# Building a helical binder around the Trp-Cys-Gly-Val-Cys loop of a thioredoxin-like protein

The residue to look at first on this target is a tryptophan. It sits in a loop just ahead of a Cys-Gly-Val-Cys stretch, a motif that in thioredoxin-fold proteins commonly forms the redox-active site. It offers a binder a broad aromatic surface, and the ground around it is quite different: a loop with a threonine and a phenylalanine on one side, and a crowd of acidic side chains on the other. The target is a thioredoxin domain-containing protein from Burkholderiales, and the sequence used here may be only one domain of it.

Target sequence: MTAAPSSSSHDPGWQAICLCAEWCGVCREWEGVFETLSRSFPQVRFDWVDVEDEADALGELDIETFPTLLVAHGDRACFFGAVEPSSTQVSRLLDRLLADPHARRSESTEGHLLLHRLRASVLPKR

The binder is a 74-residue minibinder.

Starting binder sequence: DSEEEFIRYFLSRFNQYREFIEYFKKKIKEIIKLIKSEGGDDENREKARKFRRKFRRFKRKHDNEFLRFLKRLQ

A model of the two together, with the target as the first chain:
Amino acid sequence: MTAAPSSSSHDPGWQAICLCAEWCGVCREWEGVFETLSRSFPQVRFDWVDVEDEADALGELDIETFPTLLVAHGDRACFFGAVEPSSTQVSRLLDRLLADPHARRSESTEGHLLLHRLRASVLPKR
Amino acid sequence: DSEEEFIRYFLSRFNQYREFIEYFKKKIKEIIKLIKSEGGDDENREKARKFRRKFRRFKRKHDNEFLRFLKRLQ
């Protein structure tokens, strides 16, 4: 059964990673809202990363504004930046990214490198 | 309107800075305890250096934001 079964991977998945810190009060309030929001986007894998717990994976990259969101489609970092801790605003962002998965210049070099490091060492492998 | 949004934004950023300072104070006390009890081994020295660099970067960003806020008050 070794023909060419690799064709089933042509629809890369979506992932939204929230970068936050427990010492930040906004983050503590946002965590539950972020989890609830995930139920409205079942096609998107939602992950939560505490930047203090995972400082080694971040390396020299500073996340100084919270919350910060990293959204990926397959191996592409489609968005990397600070977001308002608002279900409405983050839903709009996700709707926009999902509607145009091959958008031209939303990619981030820093986001791409971070995504790779997080998947390699922090986030559950699939 | 827009002035109210700016003040709210600044207060949010100022509050995050205060929370970081409280976290920093706790973490530096922990590092100092480790160094006193176990000596300055290489692992503890590296932890202290990494934490110091993070603090300097965080403080620099917030100082710049505070300066912009102060200028706007005039």

A structure prediction model supplied the complexes, and its scoring of the interface supplied every effect on binding, so nothing below was measured in a lab.

On the target, the tryptophan is Trp23, followed by Cys24, Gly25 and Val26. The other loop carries Thr65 and Phe66, and the acids include Glu52, Glu60, Asp62 and Glu64. The starting binder laid its first helix over the Trp23 loop and the Thr65 loop, while its second helix ran basic residues along the acids. Each step below edited the parent sequence, meaning the best design so far. An edit was carried forward only if the prediction favored it over that parent.

## The first helix over Trp23 and Thr65

Step 1 was Tyr23→Met/Arg53→Lys. Binder Tyr23, on the first helix, packed against target Trp23 and Glu52 and also hydrogen-bonded to Glu52. Binder Arg53, on the second helix, had no steady contact with the target. Now, when it comes to Tyr23→Met/Arg53→Lys, predicted binding to the target got much worse, and the parent sequence stayed as it was. The model could not place the edited binder with confidence, so there are no new contacts to read. A likely factor is that methionine has neither the aromatic ring nor the hydroxyl of tyrosine, though the two edits were not separated.

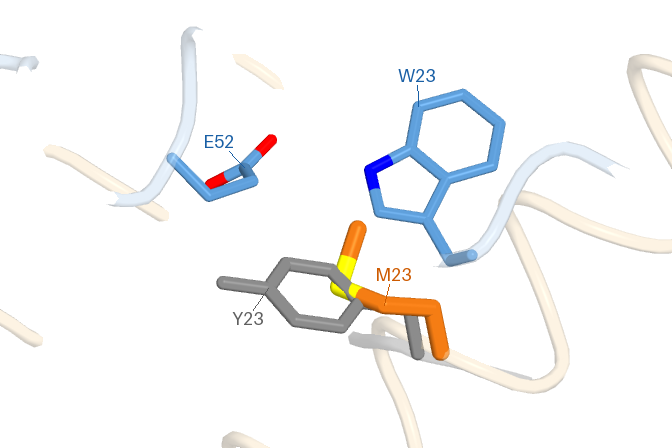
Close-up of Tyr23→Met, with the old side chain in gray, the new one in orange, and target residues Trp23 and Glu52 in blue. Dashes in these pictures mark polar contacts in a single prediction; the text follows the consensus of the predictions, so the two can differ.

Step 2 was Arg13→Lys/Phe20→Val, both on the first helix. Binder Arg13 hydrogen-bonded to target Thr65 and packed against it, and binder Phe20 packed on target Trp23. Note re Arg13→Lys/Phe20→Val: the pair strongly weakened predicted affinity for the target, and neither edit was kept. No trustworthy placement came out of the model. Lysine keeps the positive charge but has fewer ways to hydrogen-bond than arginine, and valine gives up an aromatic ring next to Trp23. Either change could have contributed.

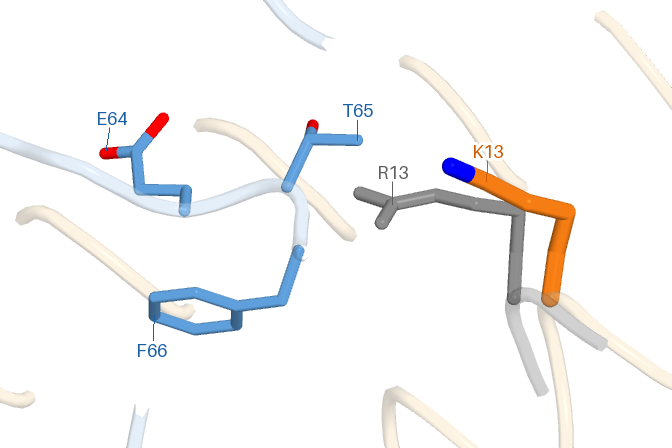
Close-up of Arg13→Lys, with the variant laid onto the earlier design's pose, beside target residues Glu64, Thr65 and Phe66.

Step 3 was Arg13→Phe, a single edit at the same position, where the arginine was still hydrogen-bonding to and packing on target Thr65. Binder with Arg13→Phe — a far weaker predicted hit than the parent sequence, which therefore kept its arginine. The binding pose was again too uncertain to interpret. Since nothing else changed, the loss belongs to this position. Phenylalanine can pack, but its side chain cannot hydrogen-bond to the threonine, which probably matters here.

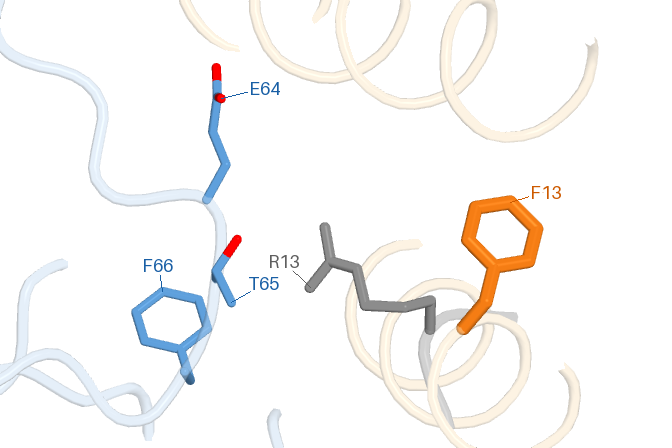
Close-up of Arg13→Phe, with the variant laid onto the earlier design's pose, beside target residues Glu64, Thr65 and Phe66.

Step 4 was Phe20→Ile/Tyr23→Phe. Both old residues packed on target Trp23, and Tyr23 also packed on Glu52 and hydrogen-bonded to it. Now, when it comes to Phe20→Ile/Tyr23→Phe, predicted binding to the target got much worse, so both old residues remained. The model offered no dependable arrangement for the new side chains. Isoleucine lacks a ring to set against Trp23, and phenylalanine lacks the hydroxyl that tyrosine offered to Glu52. This step cannot say which loss counted for more.

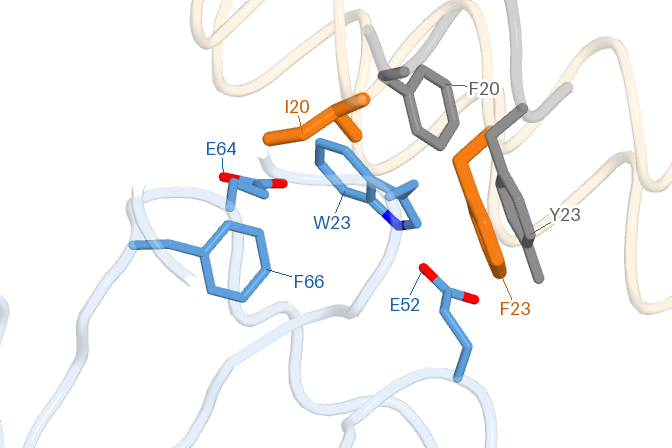
Close-up of Tyr23→Phe and Phe20→Ile, with the variant laid onto the earlier design's pose, beside target residues Trp23, Glu52, Glu64 and Phe66.

Step 5 was Gln16→Trp/Glu19→Asp/Phe20→Ile. Binder Gln16 packed on target Cys24, and its side chain hydrogen-bonded to the backbone of Phe66. Binder Glu19 packed on Trp23 and Cys24 while its side chain hydrogen-bonded to the backbone of Gly25. Phe20 still lay on Trp23. Note re Gln16→Trp/Glu19→Asp/Phe20→Ile: the trio greatly weakened predicted affinity for the target and was dropped. No reliable pose was found. Tryptophan is much bulkier than glutamine, and aspartate is shorter than glutamate, so both could disturb a close fit, but the blame can't be divided among three edits.

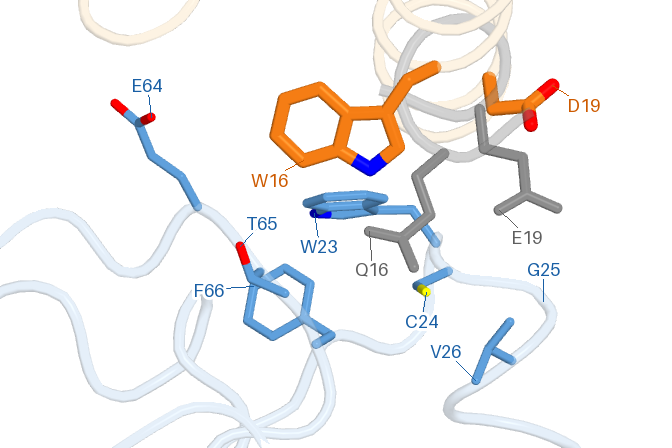
Close-up of Gln16→Trp and Glu19→Asp, beside target residues Trp23, Cys24, Gly25, Val26, Glu64, Thr65 and Phe66.

## Across both helices

Step 6 was Phe20→Arg/Lys61→Arg. Phe20 packed on target Trp23, and binder Lys61, on the second helix, packed on target Glu64 and formed a salt bridge with it. Binder with Phe20→Arg/Lys61→Arg — a stronger predicted hit than the parent sequence, and it became the new parent. Arg20 still packed on Trp23, and it added salt bridges to Glu52 and Asp62 and a side-chain hydrogen bond to the backbone of Ile63. Arg61 kept the salt bridge to Glu64, and Gln16 now packed on Phe66 as well. There were costs: binder Arg57 lost its contacts with Asp62, binder Phe58 came off Trp23, and binder Glu65 ended up near the like-charged Glu64 of the target. A positive side chain among these acids probably helped, although the two edits share the credit.

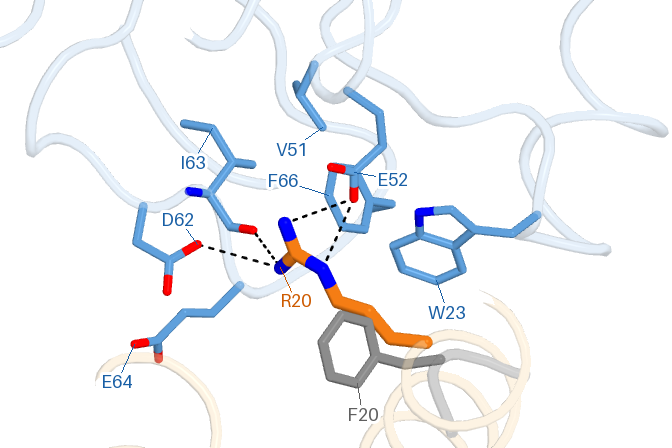
Close-up of Phe20→Arg, beside target residues Trp23, Val51, Glu52, Asp62, Ile63, Glu64 and Phe66.

Step 7 was Ser37→Glu, at a first-helix position with no steady contact with the target. Now, when it comes to Ser37→Glu, predicted binding to the target stayed about where it was, and the parent sequence kept its serine. Glu37 made no steady contact either. A side chain that doesn't reach the target would be expected to have little direct effect.

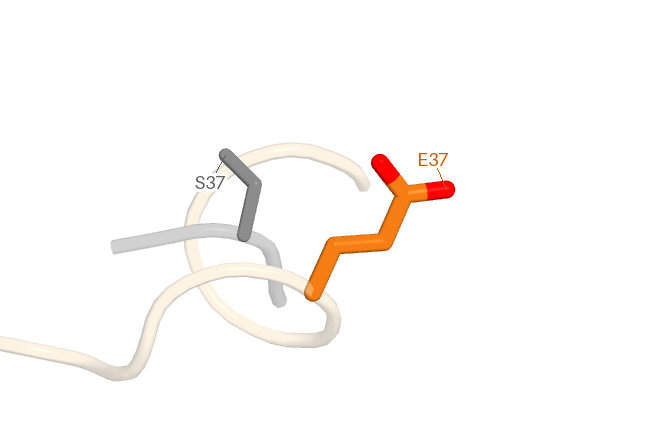
Close-up of Ser37→Glu, with the old binder laid onto the new pose and no target residue close enough to be drawn.

Step 8 was Glu19→Tyr/Lys50→Arg. Glu19 packed on target Trp23 and Cys24 and hydrogen-bonded through its side chain to the backbone of Gly25. Binder Lys50, on the second helix, formed a salt bridge with target Asp56. Note re Glu19→Tyr/Lys50→Arg: it sharply weakened predicted affinity for the target, and both old residues stayed. The model did not commit to a pose. Lysine to arginine preserves the charge, whereas glutamate to tyrosine swaps a compact acid for a large neutral ring, so position 19 is the likelier source of trouble. That remains a guess, because the edits came together.

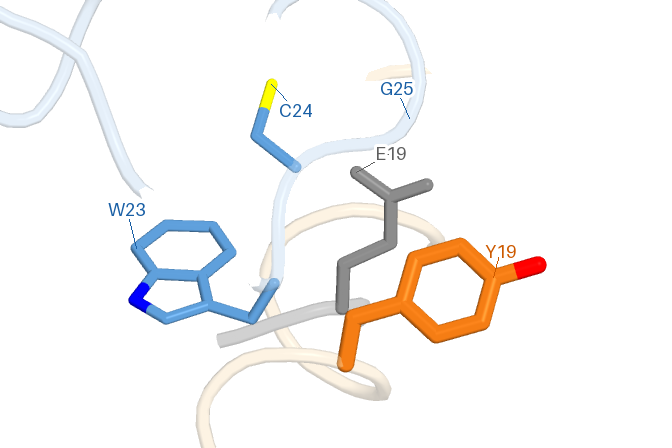
Close-up of Glu19→Tyr, beside target residues Trp23, Cys24 and Gly25.

Step 9 was Arg13→Tyr/Gln16→Ile. In this parent sequence, Arg13 formed a salt bridge with target Glu64 as well as hydrogen-bonding to and packing on Thr65. Gln16 packed on Cys24 and Phe66, with its side chain hydrogen-bonded to the backbone of Phe66. Binder with Arg13→Tyr/Gln16→Ile — a much weaker predicted hit than the parent sequence, which was left unchanged. Its placement on the target was unresolved. Tyrosine has no positive charge for Glu64, and the side chain of isoleucine cannot hydrogen-bond at all. Either loss could plausibly have hurt.

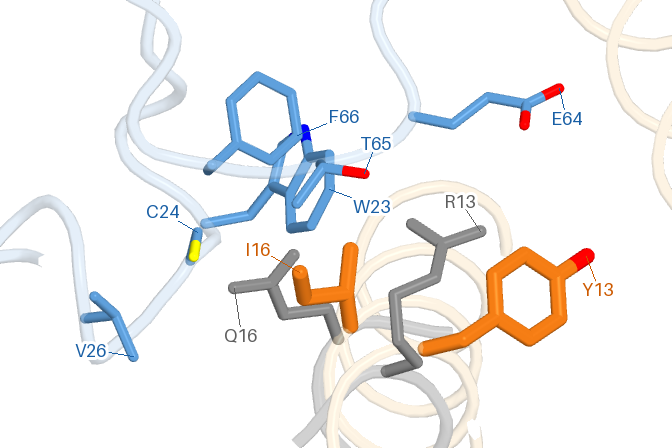
Close-up of Gln16→Ile and Arg13→Tyr, beside target residues Trp23, Cys24, Val26, Glu64, Thr65 and Phe66.

Step 10 was Phe24→Tyr, on the first helix right after Tyr23. Phe24 had no steady contact with the target. Now, when it comes to Phe24→Tyr, predicted binding to the target got much better, and tyrosine was carried forward. Tyr24 packed on target Glu52 and hydrogen-bonded to it. Elsewhere, binder Tyr17 picked up a hydrogen bond to Glu64, Arg57 regained its salt bridge with Asp62, and Phe58 packed on Asp62. Arg20 gave up its salt bridges to Glu52 and Asp62, and the close approach of binder Glu65 to Glu64 disappeared. This was a single edit, so the gain is its own. The added hydroxyl, which suits an acidic partner, is the likely reason.

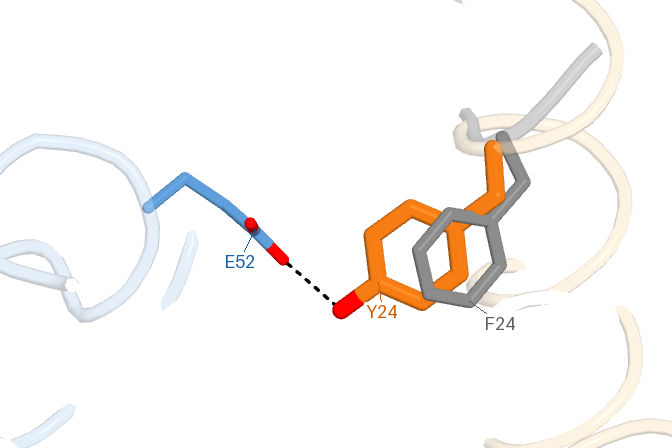
Close-up of Phe24→Tyr, beside target residue Glu52.

## Glu52, Cys24 and their neighbors

Step 11 was Lys54→Arg, on the second helix, where the lysine only grazed target Glu52 and Ala55. Note re Lys54→Arg: it weakened predicted affinity for the target by a wide margin, so the lysine stayed. On paper the local contacts looked richer, as Arg54 formed a salt bridge with Glu52 and packed on Ala55. Arg13 also packed on Thr65, and Arg20 recovered its salt bridge to Asp62. Against that, Tyr17 lost its hydrogen bond to Glu64, Arg57 its salt bridge to Asp62, and Phe58 its packing there, while binder Glu65 returned to the vicinity of Glu64. The contacts don't clearly account for so large a drop.

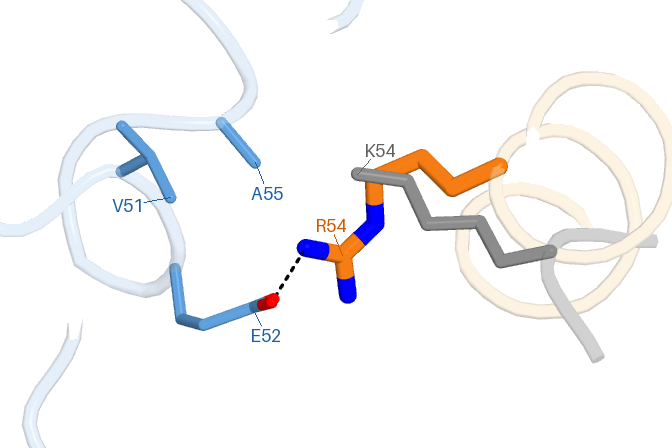
Close-up of Lys54→Arg, beside target residues Val51, Glu52 and Ala55.

Step 12 was Gln16→Tyr, made alone. Gln16 still packed on target Cys24 and Phe66 and hydrogen-bonded to the Phe66 backbone. Binder with Gln16→Tyr — a far weaker predicted hit than the parent sequence, and glutamine was retained. No pose could be trusted. Tyrosine can also hydrogen-bond, so polarity alone doesn't seem to be enough, and its extra bulk is the likelier problem.

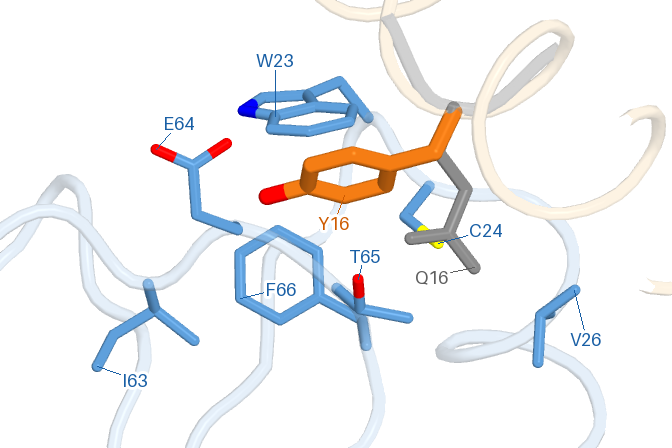
Close-up of Gln16→Tyr, with the variant laid onto the earlier design's pose, beside target residues Trp23, Cys24, Val26, Ile63, Glu64, Thr65 and Phe66.

Step 13 was Gln16→Arg/Glu19→Asn/Lys54→Glu. Gln16 and Glu19 held the Cys24 loop and the backbones of Phe66 and Gly25 as before, and Lys54 grazed target Glu52 and Ala55. Now, when it comes to Gln16→Arg/Glu19→Asn/Lys54→Glu, predicted binding to the target got much worse, and all three edits were discarded. The model gave no firm position for any of them. One plausible contribution is Glu54, which would bring negative charge toward Glu52, but three simultaneous edits can't be untangled.

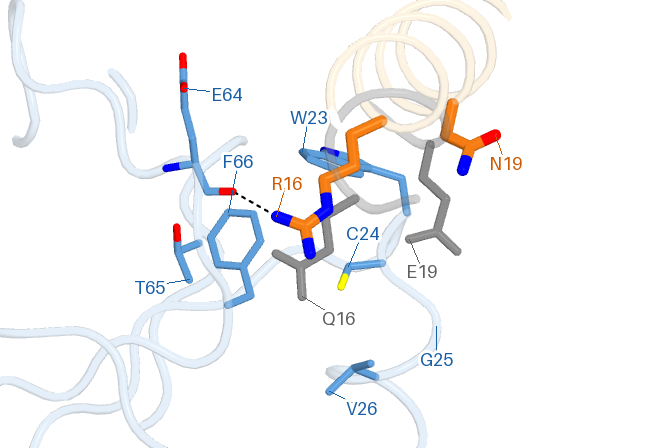
Close-up of Gln16→Arg and Glu19→Asn, beside target residues Trp23, Cys24, Gly25, Val26, Glu64, Thr65 and Phe66.

Step 14 was Arg20→Glu. By now Arg20 packed on target Trp23 and Phe66, and its side chain hydrogen-bonded to the backbones of Ile63 and Glu64. Note re Arg20→Glu: it severely weakened predicted affinity for the target, and the arginine stayed. The pose was not dependable. Reversing the charge puts an acid close to Glu52, Asp62 and Glu64, so repulsion is a reasonable explanation.

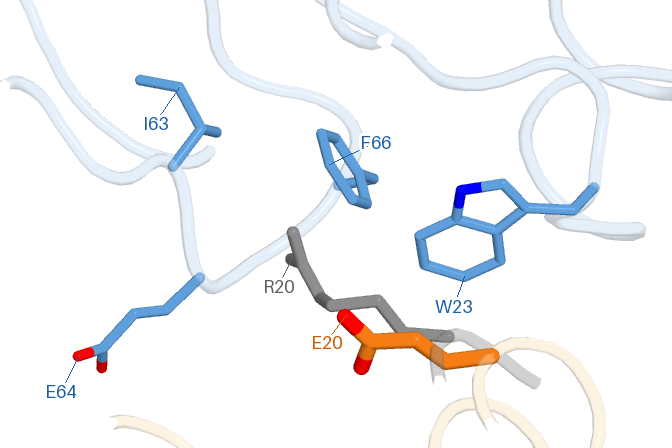
Close-up of Arg20→Glu, beside target residues Trp23, Ile63, Glu64 and Phe66.

Step 15 was Tyr24→Arg/Phe51→Ile/Phe58→Tyr. Tyr24 hydrogen-bonded to and packed on target Glu52, Phe51 had no steady contact with the target, and Phe58 packed on Asp62. Binder with Tyr24→Arg/Phe51→Ile/Phe58→Tyr — a much weaker predicted hit than the parent sequence, which carried on unaltered. Arg24 and Ile51 made no steady contact, and Tyr58 just brushed Glu64. Tyr17 lost its hydrogen bond to Glu64, Arg20 its packing on Phe66, and Arg57 its salt bridge to Asp62. The lost contact with Glu52 probably mattered, but the edits weren't tested apart.

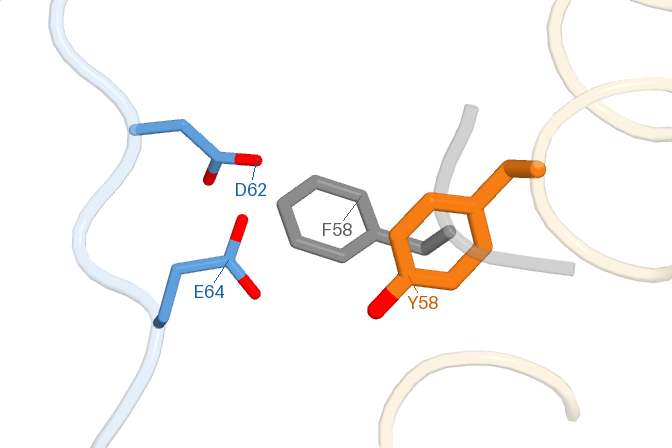
Close-up of Phe58→Tyr, beside target residues Asp62 and Glu64.

Step 16 was Tyr23→Arg, with Tyr23 packed on target Trp23 and Glu52. Now, when it comes to Tyr23→Arg, predicted binding to the target got much worse, so tyrosine held its place. The new side chain had no credible placement. Arginine should suit Glu52 by charge, which suggests that the aromatic ring beside Trp23 was worth more here.

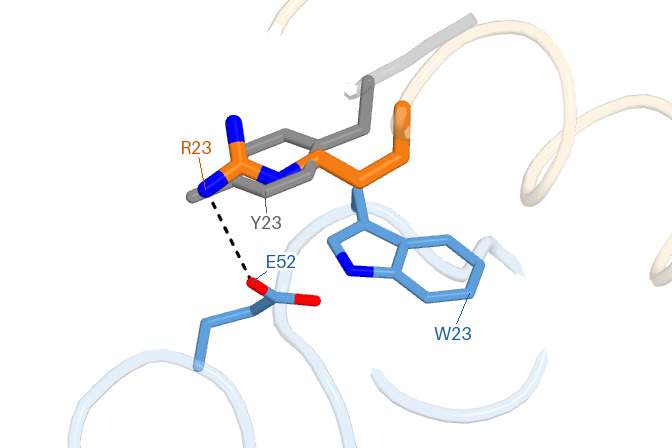
Close-up of Tyr23→Arg, beside target residues Trp23 and Glu52.

Step 17 was Tyr23→Lys/Tyr24→Phe, the second edit restoring the residue that position 24 had at the start. Tyr23 packed on target Trp23 and Glu52, and Tyr24 hydrogen-bonded to and packed on Glu52. Note re Tyr23→Lys/Tyr24→Phe: it heavily weakened predicted affinity for the target, and both tyrosines remained. The model left the pose open. The pair removes a ring at one position and a hydroxyl at the next, and both losses may have contributed.

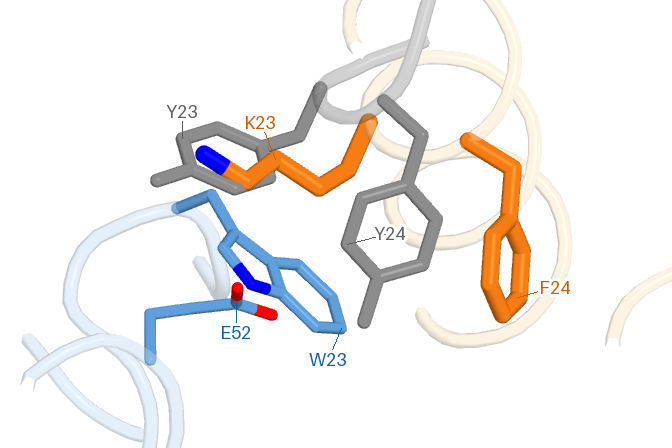
Close-up of Tyr23→Lys and Tyr24→Phe, beside target residues Trp23 and Glu52.

## Outlying positions

Step 18 was Ser12→Tyr/Asp42→Lys/Ala48→Leu. Position 12 is near the start of the first helix, and the other two are on the second. None of the old residues had a steady contact with the target. Binder with Ser12→Tyr/Asp42→Lys/Ala48→Leu — a stronger predicted hit than the parent sequence, and all three edits were carried forward. Tyr12 packed on target Val26 and Thr65, and its side chain hydrogen-bonded to the backbone of Phe66. Lys42 and Leu48 touched nothing on the target. Tyr12 is therefore the most visible explanation, since it brings both a ring and a polar group, but the other two edits were never tested without it.

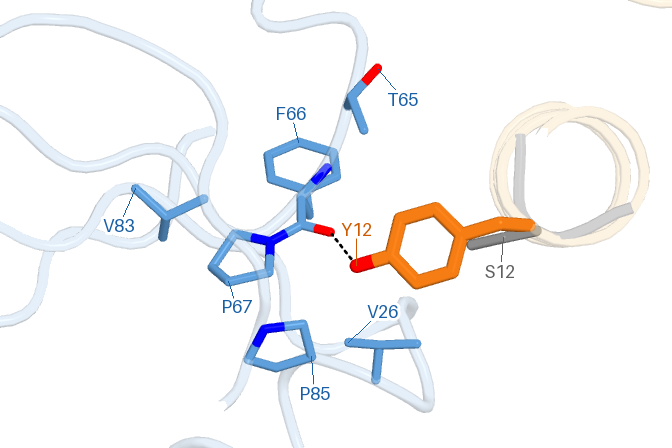
Close-up of Ser12→Tyr, beside target residues Val26, Thr65, Phe66, Pro67, Val83 and Pro85.

Step 19 was Ile31→Tyr/Asn44→Tyr/Arg72→Gln, at three positions without steady target contacts. Now, when it comes to Ile31→Tyr/Asn44→Tyr/Arg72→Gln, predicted binding to the target stayed about where it was, and the parent sequence was kept. None of the new side chains found a steady contact, which fits the flat result.

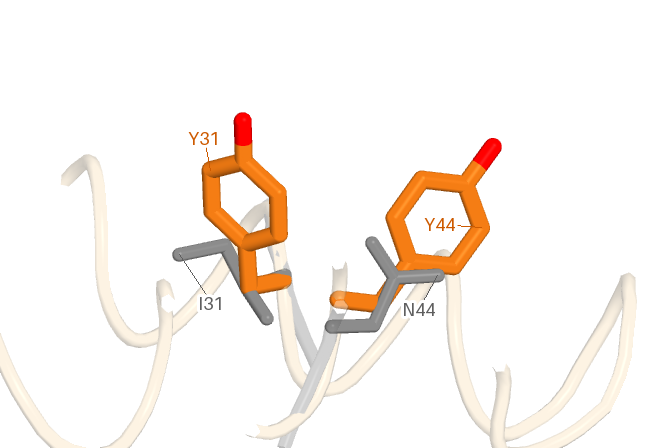
Close-up of Ile31→Tyr and Asn44→Tyr, with no target residue close enough to be drawn.

The best design overall was thus the one from step 18, predicted to bind far better than the starting binder. It differs from the start by Ser12→Tyr, Phe20→Arg, Phe24→Tyr, Asp42→Lys, Ala48→Leu and Lys61→Arg.

Final binder sequence: DSEEEFIRYFLYRFNQYRERIEYYKKKIKEIIKLIKSEGGDKENREKLRKFRRKFRRFKRRHDNEFLRFLKRLQ

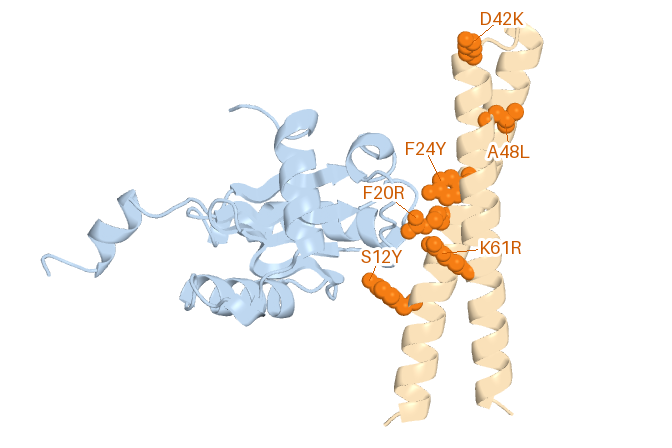
The whole final complex, with the target in pale blue, the binder in pale orange, and the side chains that differ from the start as orange spheres.

## What this target wants from a binder

The predictions favor a first helix that does most of the work. Over target Trp23 they favor an aromatic residue at binder position 23. Arginine failed there on its own, and methionine, lysine and phenylalanine failed in combinations, so the value of the tyrosine hydroxyl is still open. Next door, tyrosine at position 24 is the clearest single gain, with its hydroxyl facing an acidic partner in Glu52.

Around the Cys24 and Thr65 loops, the predictions favor polar side chains of the right size. Gln16 reached the Phe66 backbone, and every replacement tried was far worse, with tyrosine the one tested alone. Arg13 served Thr65, and phenylalanine by itself could not stand in for it. Glu19 reached the Gly25 backbone, and aspartate, asparagine and tyrosine all came out worse, though always alongside other edits. Tyrosine at position 12 looks useful beside Val26 and Thr65, with the same caution about its companions.

Toward Glu52, Glu60, Asp62 and Glu64, the predictions favor positive charge. Arginine at position 20 came in with Arg61, and a glutamate at position 20 was strongly disfavored. Arg57 bridged Glu60 and Asp62 in the final design but was never varied. More positive charge or more contacts is not a safe rule, however, as Lys54→Arg showed.

What to avoid, then, is acid facing the acidic patch, bulk at position 16, and the loss of the ring at position 23. Edits at positions that don't reach the target, such as 31, 37, 44 and 72, changed little in the predictions, so effort is better spent where the helices meet the target.